# Pairing a minibinder with a β-barrel strand

A β-strand offers a partner a row of backbone hydrogen-bonding groups, flanked by side chains that may be oily, aromatic or charged. The chemical problem is to hold a strand in register against that row while accommodating those side chains. Here the target is a TonB-dependent receptor-like beta-barrel domain-containing protein from an unclassified Sphingobium, and the binder has 64 residues.

Target sequence: MSTASPRNSPISSANSLFRYIQLGRTRQHGIEAAFTLEPVDGVRIQQSFTYLDAKSDADEDGRYIDIGRPKHSGSTAVTITPVERLSLTARARYRSRNASSYGGVTAAYAVADLLASYGITDQIELYGRVTNLFDKYYQMSYGTNALGRAAYGGVRISF

Starting binder: GYELEIEFPIPPDPDVNPEDADPNEVEIWYEYEYDPDTDTFTIWFFLRQGGILYILRIRLTRLN

Here is the predicted structure of the unmutated complex.
């Protein structure tokens, strides 16, 4: 049961160390929902949403406290295929305010991404993406700034 | 089957400040993760040289 694992998040800091800190007793409750709609040919809408209420008993007084996980997060993506082999996606990623008794407060945020892909063959696809299109300042963890606008290119090969 | 992605960033990582960089300093390292929900392995190779951070991400997903 993997209830607190990171998602497919992008690279954080290149030199950052991730470590688990053993808090006292942890209690988590959550709901995940995801769906895909294709309202017309060539248009796809993908929605994901997570609700999580996570707490721990960190000071041995028996009282559960927030452990610094946001209660609400999600993404919405719209993909169009204007011609065969070309896909364009606009995506919004968002998260509610994140507060922890230990780590302070991280504000809610919403950021936009653009993605494009082109199939050279059925097995080889070129792609590009721009993350944080509007160059928003935000933190995913208290004290750690997320990247501003960034662009990436790549190739995807199926075999 | 499998799906392989090879990806690189176009602008440098903003965590590197070129004005403070030692031009003779070279640092190479990697990080990796595996997502069992999607059966996906990801590895990042990092090279820092001359105040520029170069990143290469390789991702392999098993398709069924």
């Amino acid at each position: 049961m993997s209830t607190a694992s990171p998602r497919n998040s992008p690279i954080s800091s290149a030199n950052s160390l991730f470590r688990y800190i053993q808090l006292g007793r942890t209690r988590q409750h959550g709901i995940e929902a995801a769906f895909t709609l294709e309202p017309v040919d060539g248009v796809r809408i993908q929605q994901s949403f997570t609700y999580l209420d996570a707490k721990s008993d960190a000071d041995e007084d028996g009282r559960y406290i927030d452990i610094g996980r946001p209660k609400h997060s999600g993404s919405t993506a719209v993909t169009i295929t204007p011609v065969e082999r070309l896909s364009l996606t606009a995506r919004a990623r968002y998260r509610s305010r994140n507060a922890s008794s230990y780590g302070g407060v991280t504000a809610a945020y919403a950021v936009a991404d653009l993605l494009a892909s082109y199939g050279i063959t059925d097995q080889i696809e070129l792609y590009g993406r721009v993350t944080n299109l509007f160059d928003k300042y935000y933190q995913m963890s208290y004290g750690t700034n997320a990247l501003g606008r960034a662009a990436y290119g790549g190739v995807r090969i199926s075999f | 089957g499998y799906e392989l992605e090879i990806e690189f960033p176009i602008p440098p990582d903003p965590d590197v400040n070129p004005e403070d960089a030692d031009p003779n300093e070279v640092e190479i390292w990697y990080e990796y993760e595996y997502d069992p929900d999607t059966d996906t392995f990801t590895i990042w190779f990092f090279l820092r040289q001359g105040g520029i951070l170069y990143i290469l991400r390789i991702r392999l997903t098993r398709l069924n």

All structures and changes in binding described here come from computation, not from measurement.

The binder's first strand runs antiparallel to the target's last, with binder Tyr2, Leu4, Ile6, Phe8 and Ile10 hydrogen-bonded through the backbone to target Phe159, Ile157, Val155, Gly153 and Ala151, respectively. Edits are always to the binder. Each candidate is made from, and compared with, the best design so far, called the reference.

## The middle of the paired strand

What follows from changing Glu5 to Leu and Ile6 to Leu? Glu5 forms a salt bridge with target Arg156, and Ile6 both pairs with and leans against target Val155. Predicted affinity falls, so the starting design remains the reference. The binder shifts, Leu5 lies against target Tyr127 and Arg156, and Leu6 keeps only the backbone bond. Binder Glu3 now bridges to Arg156, but binder Arg59 brings a like charge near it. Losing the β-branched isoleucine, which favors strands, may contribute, though the edits cannot be separated.

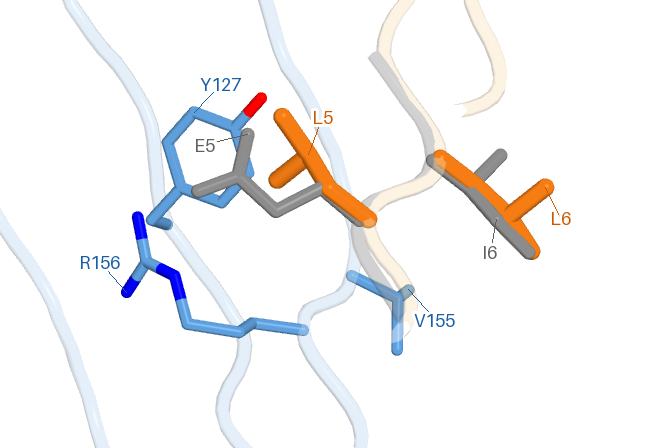
Glu5 to Leu and Ile6 to Leu near target Tyr127, Val155 and Arg156, with the old binder laid onto the new pose, old side chains gray, new ones orange and target residues blue. Each close-up shows one of several predicted models, with close polar atoms joined by dashes; the description keeps to bonds found in a majority of the models.

## A binder loop and the second strand

How does Asp15 to Glu fare, in a loop where the aspartate has no lasting hold on the target? Predicted binding is unchanged. The binder moves, but the longer acid also finds no regular partner, which probably explains the indifference.

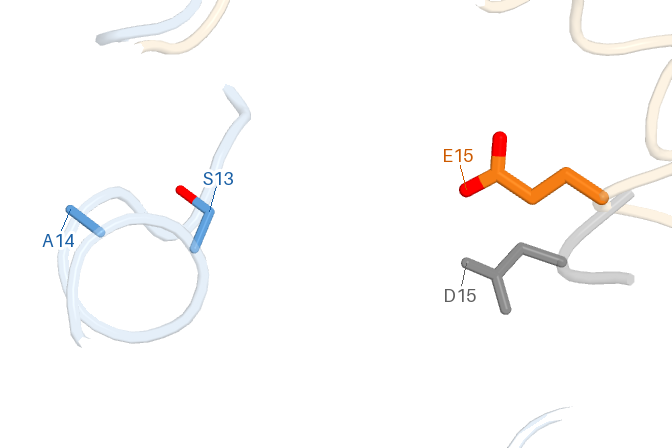
Asp15 to Glu, with target Ser13 and Ala14.

And if the same unpartnered position loses its charge, through Asp15 to Asn? The modelled interaction is about as strong as before. In an adjusted pose, Asn15 touches target Leu147 and binder Pro14 meets target Ala150. These peripheral contacts apparently add little.

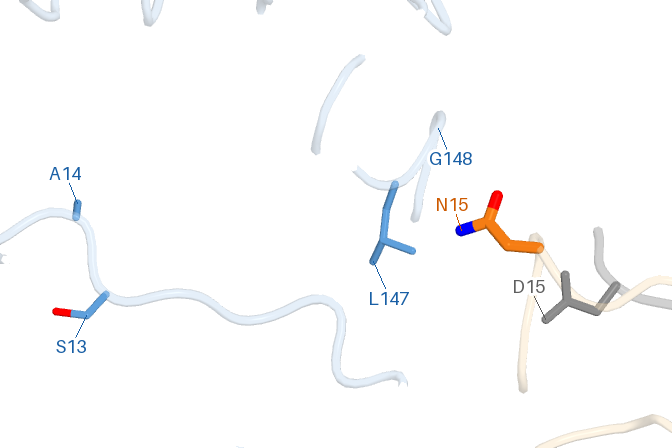
Asp15 to Asn, with target Ser13, Ala14, Leu147 and Gly148.

What does Glu27 to His do on the second strand, where the glutamate makes no consistent target contact? Predicted affinity holds level. Despite some repositioning, the histidine makes none either, so its chemistry probably has little bearing on the interface.

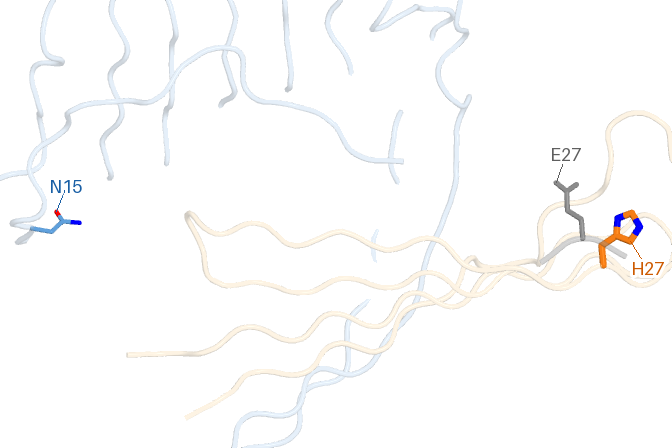
Glu27 to His, with target Asn15.

## The paired strand and the sheet beside it

What happens with Leu4 to Gly and Pro9 to Val? Leu4 pairs with target Ile157, while Pro9 rests against target Tyr152. The result is a predicted loss. Gly4 and Val9 preserve those interactions, but as the binder shifts, its Ile6 loses side-chain contact with target Val155 and its Ile10 leaves target Tyr152. Binder Arg57 also moves away from target Arg129. Flexible glycine may loosen the strand, although the valine could share responsibility.

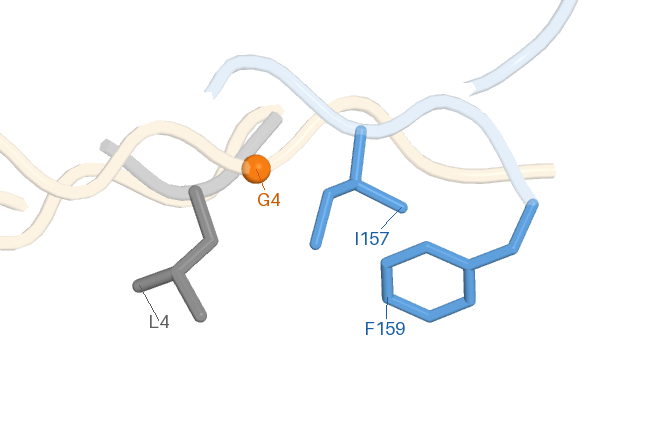
Leu4 to Gly, with target Ile157 and Phe159.

Arg57, on the fourth strand, sits near the like charge of target Arg129, so what comes of Arg57 to Met? There is no appreciable change in predicted binding. Met57 has no regular target partner, and in the altered pose binder Glu5 hydrogen-bonds to target Tyr127. The repulsion was presumably mild, as it can be between mobile, solvated side chains.

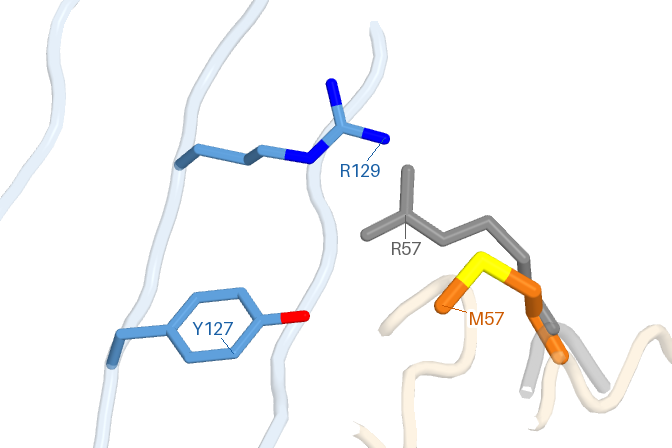
Arg57 to Met, with target Tyr127 and Arg129.

How does the strand respond to Leu4 to Asn together with Ile6 to Leu? The original residues pair with target Ile157 and Val155, and Ile6 adds side-chain contact with the valine. Predicted affinity falls sharply. No reliable bound arrangement emerges, so new contacts cannot be described. Asparagine is polar and a poor strand former, and may suit this oily stretch badly. However, Ile6 to Leu has now appeared in two weaker candidates and is also suspect.

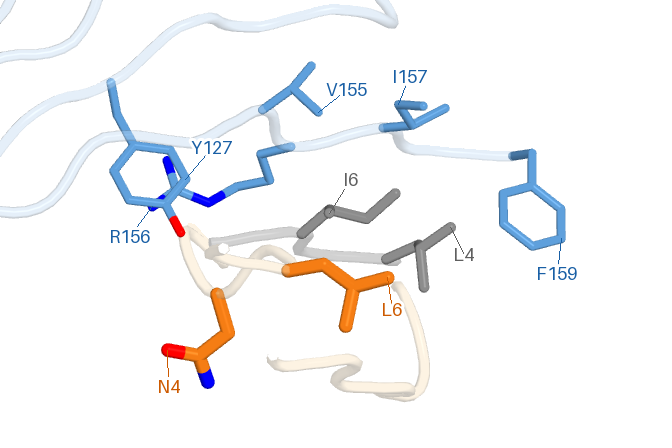
Leu4 to Asn and Ile6 to Leu, laid onto the earlier design's pose, with target Tyr127, Val155, Arg156, Ile157 and Phe159.

What is the effect of Phe8 to His and Pro9 to Met? Phe8 pairs with and covers target Gly153, and Pro9 touches target Tyr152. The modelled interaction stays much the same. His8 retains the backbone bond without covering the glycine, Met9 still meets the tyrosine, and binder Ile6 loses its side-chain contact with target Val155. The phenyl ring seems dispensable, unless the edits offset each other.

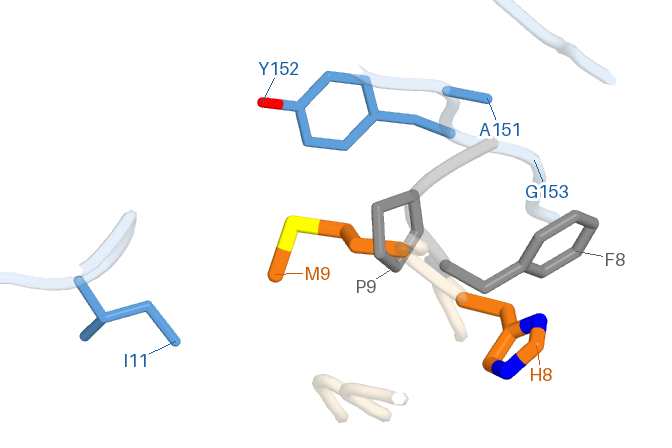
Phe8 to His and Pro9 to Met, with the old binder laid onto the new pose, near target Ile11, Ala151, Tyr152 and Gly153.

Do Glu27 to Leu and Phe46 to Arg make a difference, given that these second- and third-strand residues have no persistent target contacts? Predicted binding is essentially unaltered. The binder settles differently, but neither replacement engages the target, which is probably why such large chemical changes pass unnoticed.

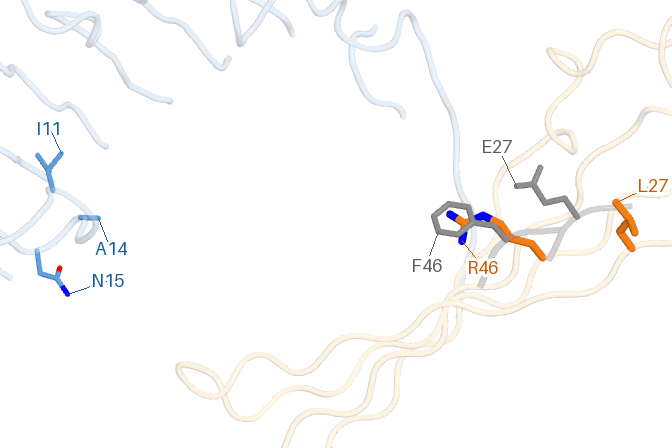
Glu27 to Leu and Phe46 to Arg, with target Ile11, Ala14 and Asn15.

## Opposite target Arg156

What results from Glu5 to Ser with Glu27 to Arg? Glu5 holds the salt bridge to target Arg156, whereas Glu27 has no partner on the target. Predicted affinity neither rises nor falls appreciably. In a shifted pose, Ser5 touches Arg156 without an ion pair, and Arg27 stays unengaged. The bridge therefore appears optional, perhaps because water competes for exposed charges. This also makes its loss a less likely sole explanation for the first candidate.

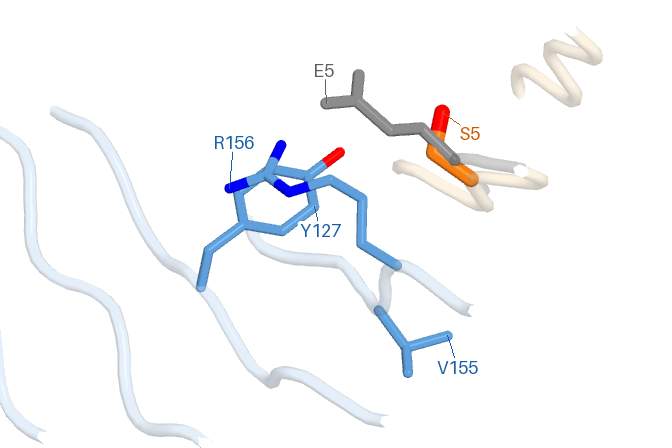
Glu5 to Ser, with target Tyr127, Val155 and Arg156.

Glu3 also lies against target Arg156, so how does Glu3 to Ala turn out? Predicted binding remains comparable. The binder moves, and the alanine only grazes target Ile157 and Ser158. The glutamate's contact seems to contribute little.

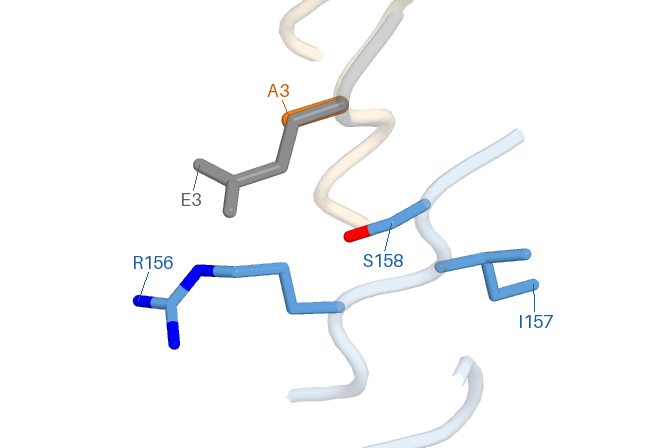
Glu3 to Ala, with target Arg156, Ile157 and Ser158.

## Around target Tyr152 and Gly153

What does Pro9 to Gln do alone, where the proline ring meets target Tyr152? Predicted affinity rises, and this candidate becomes the reference. Gln9 keeps the tyrosine contact. As the pose adjusts, binder Leu4 gains side-chain contact with target Ile157, binder Ile10 leaves Tyr152, and binder Arg57 withdraws from target Arg129. Glutamine restores a backbone NH and may let the strand lie more naturally. Yet valine and methionine also removed the proline without a predicted gain, so either their accompanying edits masked a benefit or glutamine itself matters.

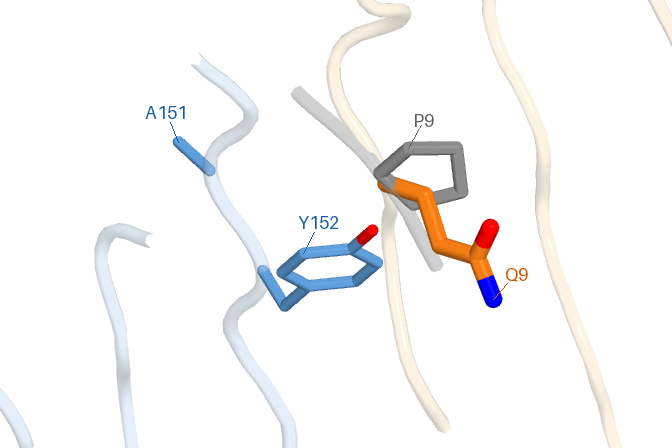
Pro9 to Gln, with target Ala151 and Tyr152.

With Gln9 in place, what follows from Phe8 to Leu and Leu53 to Val? Phe8 now just pairs with target Gly153, and Leu53, on the fourth strand, has no sustained target contact. The modelled interaction gets stronger, and both edits pass into the reference. Leu8 keeps the backbone bond, Val53 stays unengaged, and binder Glu7 loses contact with target Tyr152. These contacts do not explain the gain. Leucine might fit more easily, or valine might steady the binder's sheet, but neither edit is tested alone.

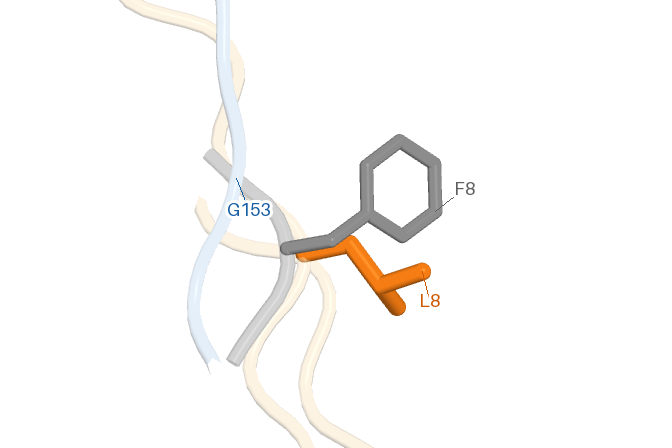
Phe8 to Leu, with the old binder laid onto the new pose, beside target Gly153.

How do Gln9 to Glu and Arg57 to Gln compare with this reference? Gln9 rests against target Tyr152, and Arg57 only brushes target Tyr127. The predicted loss is large, and the reference stands. Glu9 still touches its tyrosine, while Gln57 makes no lasting contact, so the contacts reveal little. Since replacing Arg57 with methionine was tolerated earlier, a negative charge beside the aromatic ring is a plausible cause, though the edit at 57 may matter too.

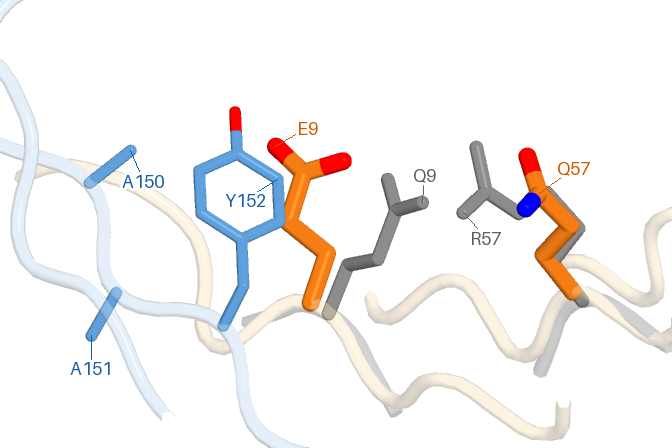
Gln9 to Glu and Arg57 to Gln, with the old binder laid onto the new pose, near target Ala150, Ala151 and Tyr152.

## The binder's loops and the ends of the paired strand

What comes of Asn17 to Asp, at a loop position without a target partner? Predicted binding is unchanged. The aspartate also stays clear, presumably leaving its charge to the solvent.

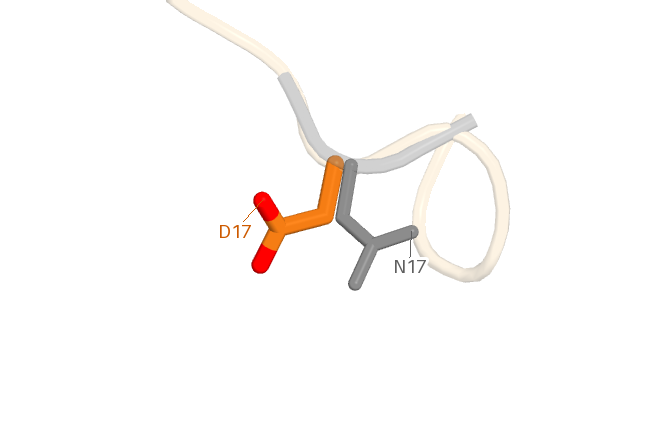
Asn17 to Asp, with no target residue close enough to draw.

What about Asn24 to Asp and Leu63 to Gln, two loop residues that make no regular target contact? The modelled interaction is about equal to the reference's. Neither new side chain engages the target, so the added polarity probably goes unfelt there.

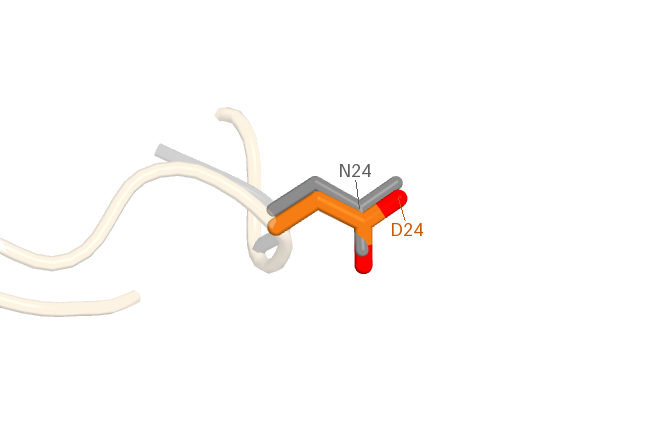
Asn24 to Asp, with no target residue close enough to draw.

Where do Gln9 to His and Leu60 to Phe lead? Gln9 touches target Tyr152, and Leu60, on the fourth strand, lightly skims target Phe159. Predicted binding is greatly reduced. His9 nevertheless keeps the contact and adds a hydrogen bond to Tyr152, and binder Glu7 regains its contact with that ring, while Phe60 has no stable target partner. Added contacts thus do not ensure a predicted gain. Histidine may fit awkwardly, or phenylalanine may crowd the binder's fold, and the evidence does not distinguish these.

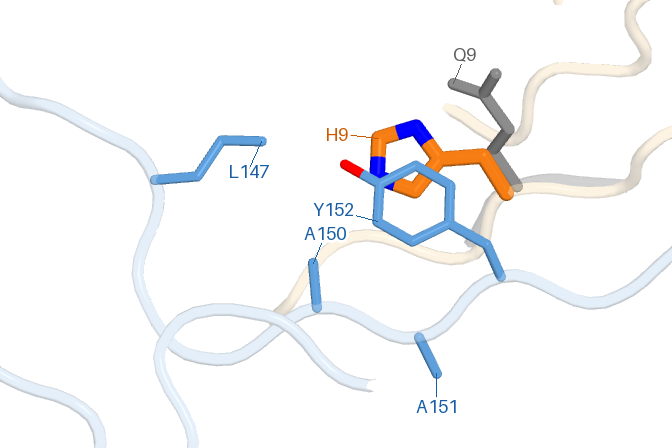
Gln9 to His, with the old binder laid onto the new pose, near target Leu147, Ala150, Ala151 and Tyr152.

## The whole interface

The best design carries Phe8 to Leu, Pro9 to Gln and Leu53 to Val. Its predicted binding is far better than the starting design's, and its interface is modelled with confidence.

Final binder: GYELEIELQIPPDPDVNPEDADPNEVEIWYEYEYDPDTDTFTIWFFLRQGGIVYILRIRLTRLN

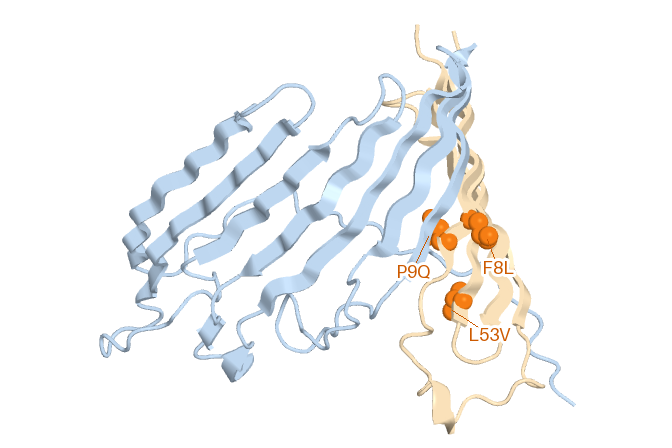
The final complex, with the target pale blue, the binder pale orange and the side chains that differ from the start as orange spheres.

The predictions favor an unbroken backbone pairing from binder positions 2, 4, 6, 8 and 10 to target Phe159, Ile157, Val155, Gly153 and Ala151. They favor keeping aromatic Tyr2 against target Phe159, hydrophobic Leu4 against target Ile157, and β-branched Ile6. Binder Pro12 finishes the interface at target Gly148 and Ala150. Neutral, flexible glutamine at binder position 9, beside target Tyr152, is the only edit that gives a predicted gain alone, while Leu8 and Val53 are supported as a pair.

Binder Glu5 and Glu7 hydrogen-bond to target Tyr127 and form salt bridges with target Arg156 and Arg129, respectively, though the former bridge looks dispensable and Glu7 is untested. The loop positions tried, and binder positions 3, 27 and 46, appear tolerant.

The predictions argue against proline at binder position 9. With less certainty, because each came with another edit, they also discourage glutamate or histidine there, glycine or asparagine at 4, leucine at 6 and phenylalanine at 60.